The target is a DUF2795 domain-containing protein from Actinomycetaceae.

Target sequence: MREIYEQLAKGLFPIADQVRDDGESGLEELEYLYKYDPAAAISSASDTLINHDVKLPDHLYELFKQVGQPGDYLDEDFADLEEIYLRQ

Starting antibody Fv, with VH and VL each numbered sequentially: VH: QVQLQQSGPRLVRPSQTLSLTCAISGDSVSTSFVIWSWIRQSPSRGLEWLGRTYYANRWRNEYAVSVKSRITVNPDTSRNQFTLQLNSVTPEDTALYYCARFNLRDDDDDREYWGQGTLVTVSS VL: QSALTQPASVSGSPGQSITISCTGTSSDVGEDYEVTWYQQHPDKAPKVLLYYNSRRASGVSSRFSGSKSGNTASLTISGLQAEDQADYHCSSWDFFGEWVFGGGTKLTVL

A model of the two together, with the target as the first chain:
Amino acid sequence: MREIYEQLAKGLFPIADQVRDDGESGLEELEYLYKYDPAAAISSASDTLINHDVKLPDHLYELFKQVGQPGDYLDEDFADLEEIYLRQ
Amino acid sequence: QVQLQQSGPRLVRPSQTLSLTCAISGDSVSTSFVIWSWIRQSPSRGLEWLGRTYYANRWRNEYAVSVKSRITVNPDTSRNQFTLQLNSVTPEDTALYYCARFNLRDDDDDREYWGQGTLVTVSS
Amino acid sequence: QSALTQPASVSGSPGQSITISCTGTSSDVGEDYEVTWYQQHPDKAPKVLLYYNSRRASGVSSRFSGSKSGNTASLTISGLQAEDQADYHCSSWDFFGEWVFGGGTKLTVL
Repeated sequence: MREIYEQLAKGLFPIADQVRDDGESGLEELEYLYKYDPAAAISSASDTLINHDVKLPDHLYELFKQVGQPGDYLDEDFADLEEIYLRQ
Repeated sequence: QVQLQQSGPRLVRPSQTLSLTCAISGDSVSTSFVIWSWIRQSPSRGLEWLGRTYYANRWRNEYAVSVKSRITVNPDTSRNQFTLQLNSVTPEDTALYYCARFNLRDDDDDREYWGQGTLVTVSS
Repeated sequence: QSALTQPASVSGSPGQSITISCTGTSSDVGEDYEVTWYQQHPDKAPKVLLYYNSRRASGVSSRFSGSKSGNTASLTISGLQAEDQADYHCSSWDFFGEWVFGGGTKLTVL
């Protein structure tokens, strides 16, 4: 679990930081939140990708799938990211 | 200067719902990356975190596993406060209850602040 | 069964130094997690002494110092004084975002 979250954060946070608007969390804020609430930090970065309709790279999709199943904290985030990922 | 003012009943009957309020001055409950928590203290369990609410891109809640089935923590932006509701209480829920503020963005002693505490007794 | 283990009590004489330990007991609380130390006198809320393992809060005497090595954080009180008699707690955050507390240590100044 911890290793999957670390790999997700390492890949996801830079993407979120690159595509964000000024009102969305930057890389430093996401890394700081990760220290205290890793799932919430991943969710915050995911919200940015979702808001900007950004498709996950394949390897992050496969990692997120492992922690975004129904009943997981990240399940709604993954459902939205998966919809974007699977879109033509 | 942040202040936390706790209020709520001090005696609750078994099986009822314990409800406490923490009113905030000097900050907003909706300030991003500021965590609003409830903690309790009893002789048998010491300090025990119960749950939190905070805003980080959306409203987020986390609850301690030990109380997760019975607890709700809600922000109230219109009154600038946050609340604790703990359902189906037993005498084992008797404790001194604290609210607390933790600012994720601050790296000095102002980042963590505790309310004064409210002793709640659960008894027939 | 706290994720943070503290000795139940410690004692010392005025002028001595004492150390209180706080040890992470699970893989979810460990080397990378910060520890906060609190002093609690009777009938008072906990007061932050140290945060980020070793940084003193405003107004806290330099007699209070902290360190962390691996899973174990330490609070050291040098030049022990009668008013140091209190309960001392440590806290940290586990990997799942839960705020966890040690069981507390009662310091007696003899």

All structures and binding outcomes described here are computed predictions, not measurements.

VH Phe102, in CDR-H3, rests against target Tyr36. Is the swap F102P expected to be deleterious to binding of the target?

Prediction: Yes, deleterious, so the starting design remains the running best. Proline makes no steady target contact, and both VH Arg111 and VL Glu34 lose their hydrogen bonds to target Tyr36. Removing the aromatic ring, or constraining the backbone with proline, probably unsettles the pocket around that tyrosine.

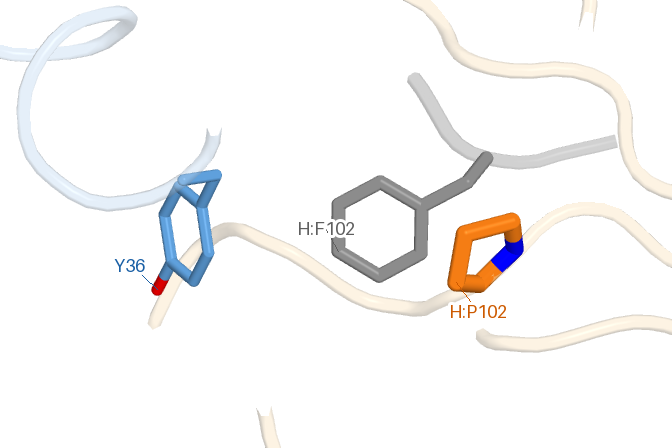
VH F102P beside target Tyr36, with the old side chain gray, the new one orange and the target blue. Here and below, any dashes link polar atoms that lie close in one sampled model; the discussion ignores those that don't recur across predictions.

The swap VH F102Y adds a hydroxyl to the same ring that meets target Tyr36. Is predicted binding impaired?

Prediction: Yes, impaired, and phenylalanine stays. The new tyrosine still lies against target Tyr36, so the contacts do not explain the loss. One possibility is that the hydroxyl is partly buried without a good hydrogen-bond partner.

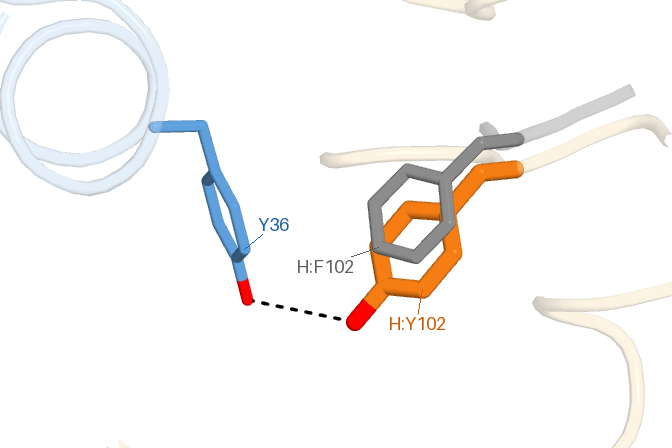
VH F102Y beside target Tyr36.

VH Leu104, also in CDR-H3, sits against target Leu33 and Tyr36. Is L104M harmful or helpful to the modelled complex?

Prediction: Helpful, and this mutant becomes the running best. Methionine touches the same target residues, and its flexible, unbranched chain may fit them better. Elsewhere, VH Tyr54 settles against target Asp37, while VH Glu62 loses a hydrogen bond to target Tyr73 but no longer holds its negative charge near that aspartate, which could also help.

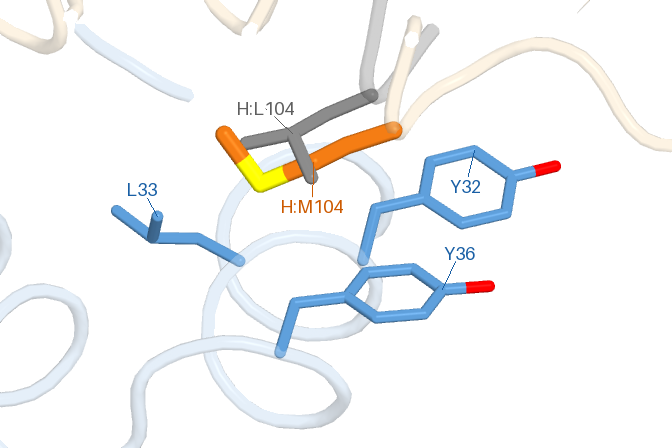
VH L104M with target Tyr32, Leu33 and Tyr36.

VH Thr31, in CDR-H1, has no lasting contact with the target. Does T31S weaken predicted binding?

Prediction: No, binding looks unaffected, and the running best is unchanged. Serine makes no steady contact either, so the missing methyl group probably matters little. A hydrogen bond from VH Arg60 to target Ser44 disappears at no evident cost.

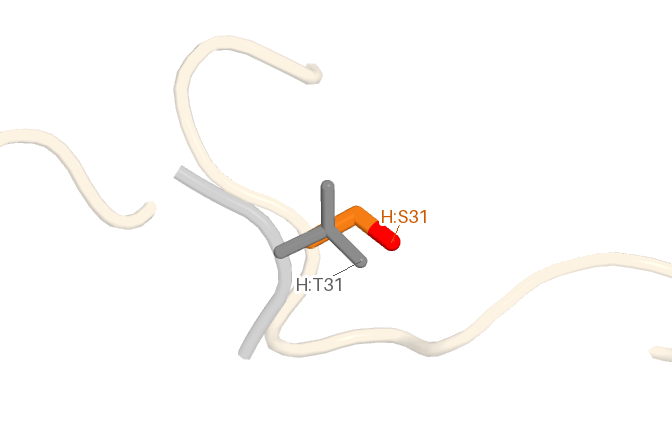
VH T31S, with no target residue near enough to draw.

In the running best, VL Glu34 of CDR-L1 forms a salt bridge with target Lys35. Would E34V leave the modelled antibody binding the target any differently?

Prediction: Yes, more weakly, so glutamate is kept. Valine is short and uncharged and finds no steady partner on the target. The lost salt bridge is the likeliest cause, though VH Glu62 also comes close to the like charge of target Asp37 again.

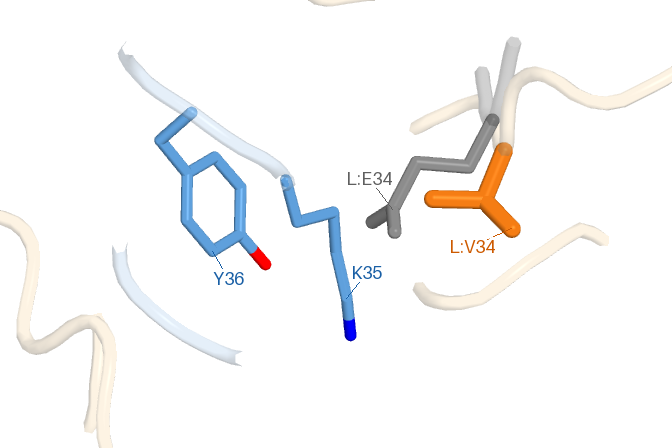
VL E34V with target Lys35 and Tyr36.

VL Asp28, in CDR-L1, only grazes target Arg2. Is D28Y predicted to be deleterious to binding?

Prediction: No, it is neutral, and the swap is not carried forward. Tyrosine makes no lasting target contact, and neighbouring VL Ser27 loses its backbone hydrogen bond to target Arg2. This edge of the interface seems to contribute little.

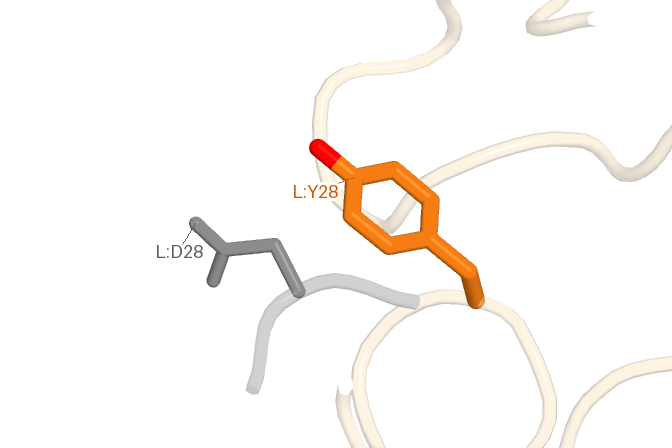
VL D28Y, with the old binder laid onto the new pose and no target residue near enough to draw.

VH Asn57, in CDR-H2, lies against target Ser44 and hydrogen-bonds to it. Is computed binding impaired by N57Q?

Prediction: No, it is preserved, and asparagine stays. The longer glutamine touches target Glu24 and Ser44 and hydrogen-bonds to target Thr48 and to Ser25, including its backbone. These bonds bring no net gain, perhaps because polar groups must give up bonds to water to make them.

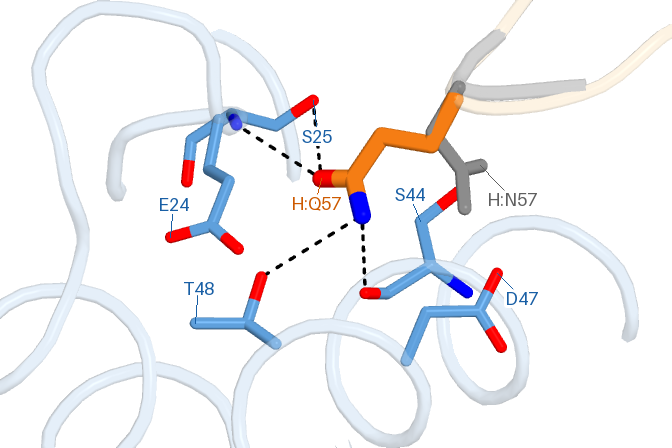
VH N57Q among target Glu24, Ser25, Ser44, Asp47 and Thr48.

VH Arg105, in CDR-H3, lies along target Glu29 and Tyr32 and forms a salt bridge with the glutamate. Is R105I harmful or helpful to the predicted complex?

Prediction: Neither; it is roughly neutral, and the running best keeps arginine. Isoleucine retains only the contact with target Tyr32. The salt bridge may be worth little, as is common for charge pairs exposed to water, or nonpolar contact with the ring may compensate.

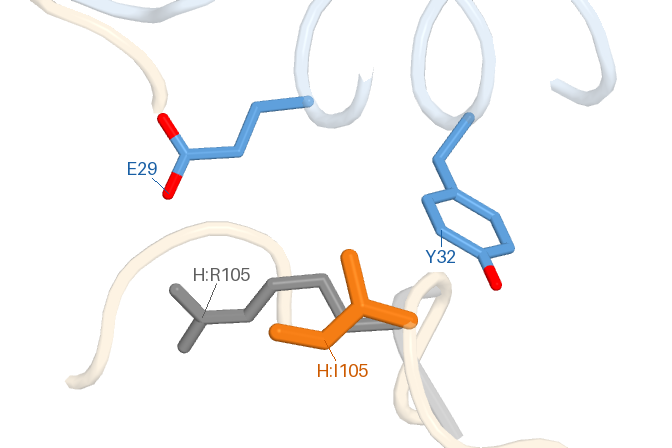
VH R105I with target Glu29 and Tyr32.

VL Phe95, in CDR-L3, nestles among target Met1, Arg2, Tyr5 and Pro38. Does F95Y weaken modelled binding?

Prediction: No, binding appears unaffected, and phenylalanine remains. Tyrosine keeps these contacts except the one with target Met1, and adds hydrogen bonds to target Tyr34 and the backbone of target Arg2. The ring common to both residues probably does the useful work.

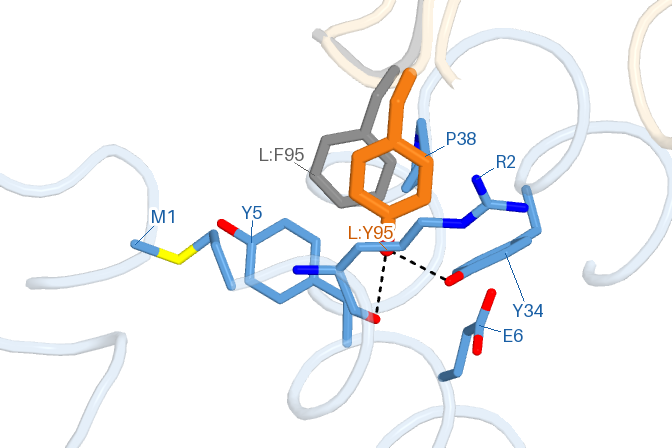
VL F95Y among target Met1, Arg2, Tyr5, Glu6, Tyr34 and Pro38.

VL Ser27, in CDR-L1, makes a backbone hydrogen bond to target Arg2. Would the S27G mutant be expected to bind any differently from the running best?

Prediction: No, essentially no differently, so serine is retained. Glycine merely brushes target Arg2. As with VL D28Y, the hydrogen bond goes without a penalty, which suggests that it is dispensable.

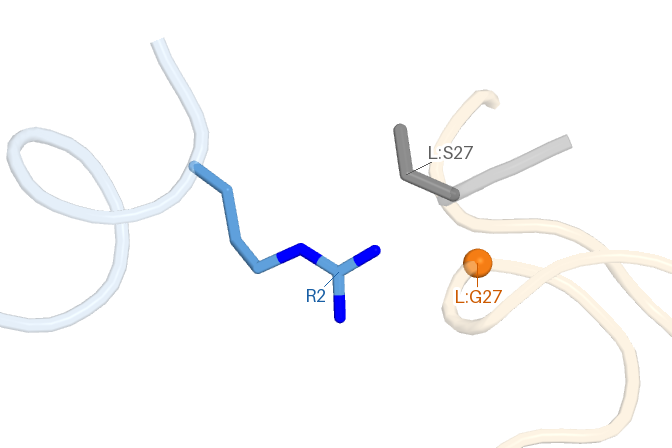
VL S27G near target Arg2, with the old binder laid onto the new pose.

VH Ile35, in CDR-H1, makes no steady contact with the target. Is I35H deleterious to computed binding?

Prediction: Yes, deleterious, and isoleucine stays. Histidine only skims target Tyr36, but contacts shift elsewhere. VH Tyr54 no longer rests against target Asp37, VH Arg60 loses target Ala40 and Tyr73, and VH Glu62 nears the like charge of target Asp37, although VH Asn57 gains hydrogen bonds to the target backbone. Isoleucine may support the residues that do the binding.

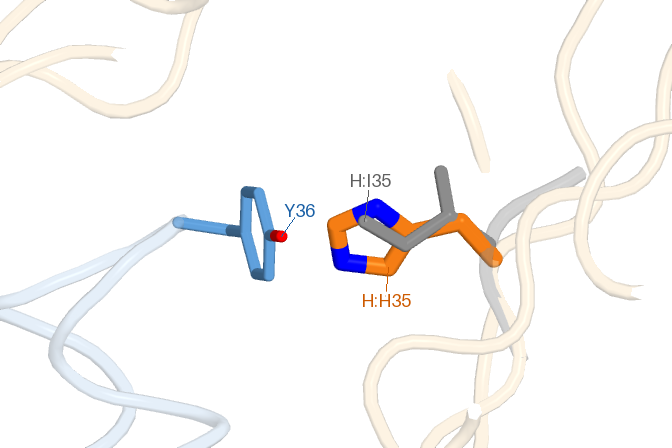
VH I35H near target Tyr36.

VL Gly97, in CDR-L3, is in faint contact with target Tyr36 and Asp37. Is predicted binding impaired by G97S?

Prediction: No, it is preserved, and the running best keeps glycine. Serine meets target Asp37 and hydrogen-bonds to it and to the backbone of target Tyr36, while VH Arg60 loses its bond to target Ser44. There seems to be room for a small polar side chain, but little benefit.

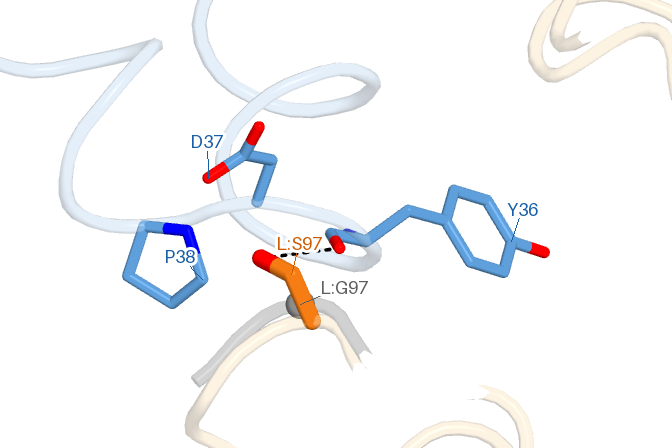
VL G97S with target Tyr36, Asp37 and Pro38.

VH Phe33, in CDR-H1, leans on target Glu29 and Leu33. Is F33L harmful or helpful to the computed complex?

Prediction: Helpful, and the swap joins VH L104M in the running best. The new leucine keeps only the contact with target Glu29, while VH Asn57 gains a hydrogen bond to the backbone of target Ser44. A smaller nonpolar side chain may let the neighbouring loop seat better, though the contacts alone do not establish this.

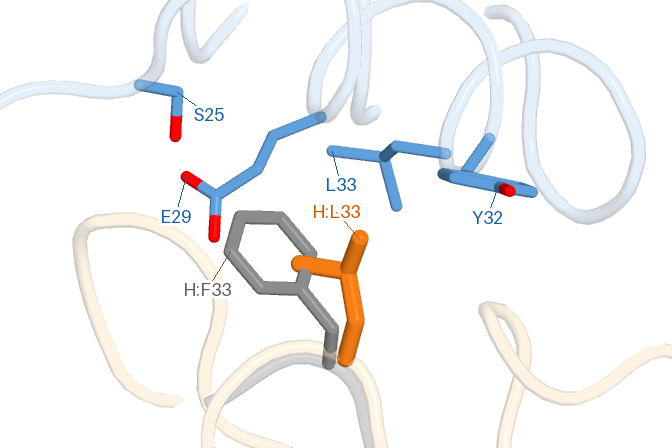
VH F33L with target Ser25, Glu29, Tyr32 and Leu33.

VH Tyr54, in CDR-H2, touches target Leu33 and hydrogen-bonds to target Asp37. Does Y54L weaken predicted binding?

Prediction: No, it strengthens it, and this mutant becomes the running best. Leucine gives up the hydrogen bond but stays against target Leu33, which VH Leu33 now reaches too. VH Asn57 gains contact with target Glu24 and a hydrogen bond to target Thr48, while VH Ala56, Asn57 and Arg60 each lose some packing. Compact aliphatic side chains plausibly fit around the target's leucine better than a bulky ring does.

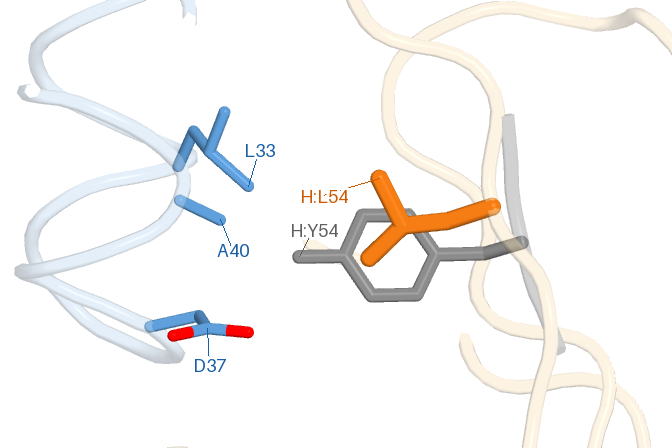
VH Y54L with target Leu33, Asp37 and Ala40.

VL Gly97 still only brushes target Tyr36 and Asp37. Would G97E leave the modelled antibody binding any differently from the running best?

Prediction: Yes, more weakly, so glycine stays. Glutamate gains a hydrogen bond to the backbone of target Ala39 but presses its negative charge close to target Asp37. Since serine is tolerated here in an earlier running best, repulsion is the likely cause, perhaps together with the extra bulk.

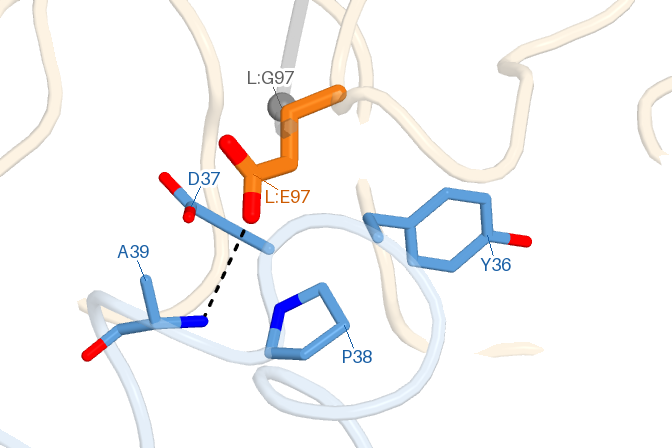
VL G97E with target Tyr36, Asp37, Pro38 and Ala39.

The best design overall carries VH F33L, Y54L and L104M, with VL unchanged. It is predicted to bind far better than the starting design, and its interface is modelled with confidence.

Final sequence: VH: QVQLQQSGPRLVRPSQTLSLTCAISGDSVSTSLVIWSWIRQSPSRGLEWLGRTLYANRWRNEYAVSVKSRITVNPDTSRNQFTLQLNSVTPEDTALYYCARFNMRDDDDDREYWGQGTLVTVSS VL: QSALTQPASVSGSPGQSITISCTGTSSDVGEDYEVTWYQQHPDKAPKVLLYYNSRRASGVSSRFSGSKSGNTASLTISGLQAEDQADYHCSSWDFFGEWVFGGGTKLTVL

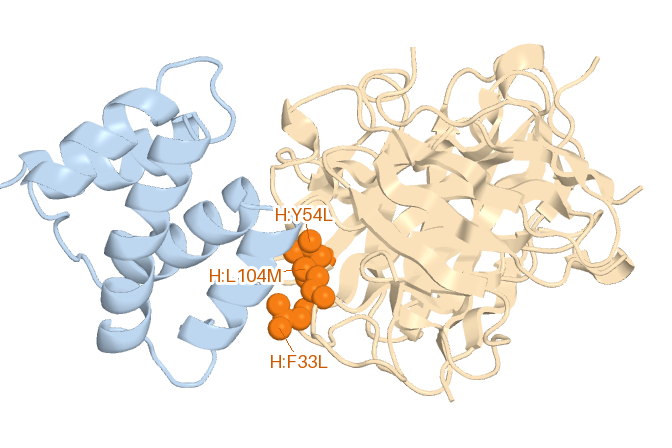
The whole final complex, with the target pale blue, the binder pale orange and the side chains changed by VH F33L, Y54L and L104M as orange spheres.

Against this target, the predictions favor well-fitted nonpolar side chains around target Leu33 and Tyr36. Leucines at VH 33 and 54 do better than the aromatic residues they replace, and methionine at VH 104 spans both target residues. Target Tyr36 is also held by VH Phe102, VL Trp93 and a hydrogen bond from VH Arg111. At VL 95, either phenylalanine or tyrosine covers target Arg2, Tyr5 and Pro38.

Around this core, the favored design pairs opposite charges: VL Glu34 with target Lys35, VH Arg52 with target Asp37, and VH Arg58 and Arg60 with target Asp47. Of these, only VL Glu34 is tested by a swap. VH 57 accepts asparagine or glutamine, and VH 31, VH 105, VL 27 and VL 28 tolerate the changes tried.

The predictions argue against proline or tyrosine at VH 102, histidine in place of VH Ile35, loss of the acid at VL 34, and a negative charge beside target Asp37. Extra hydrogen bonds alone do not reliably improve predicted binding, and the gains appear to come from a better nonpolar fit.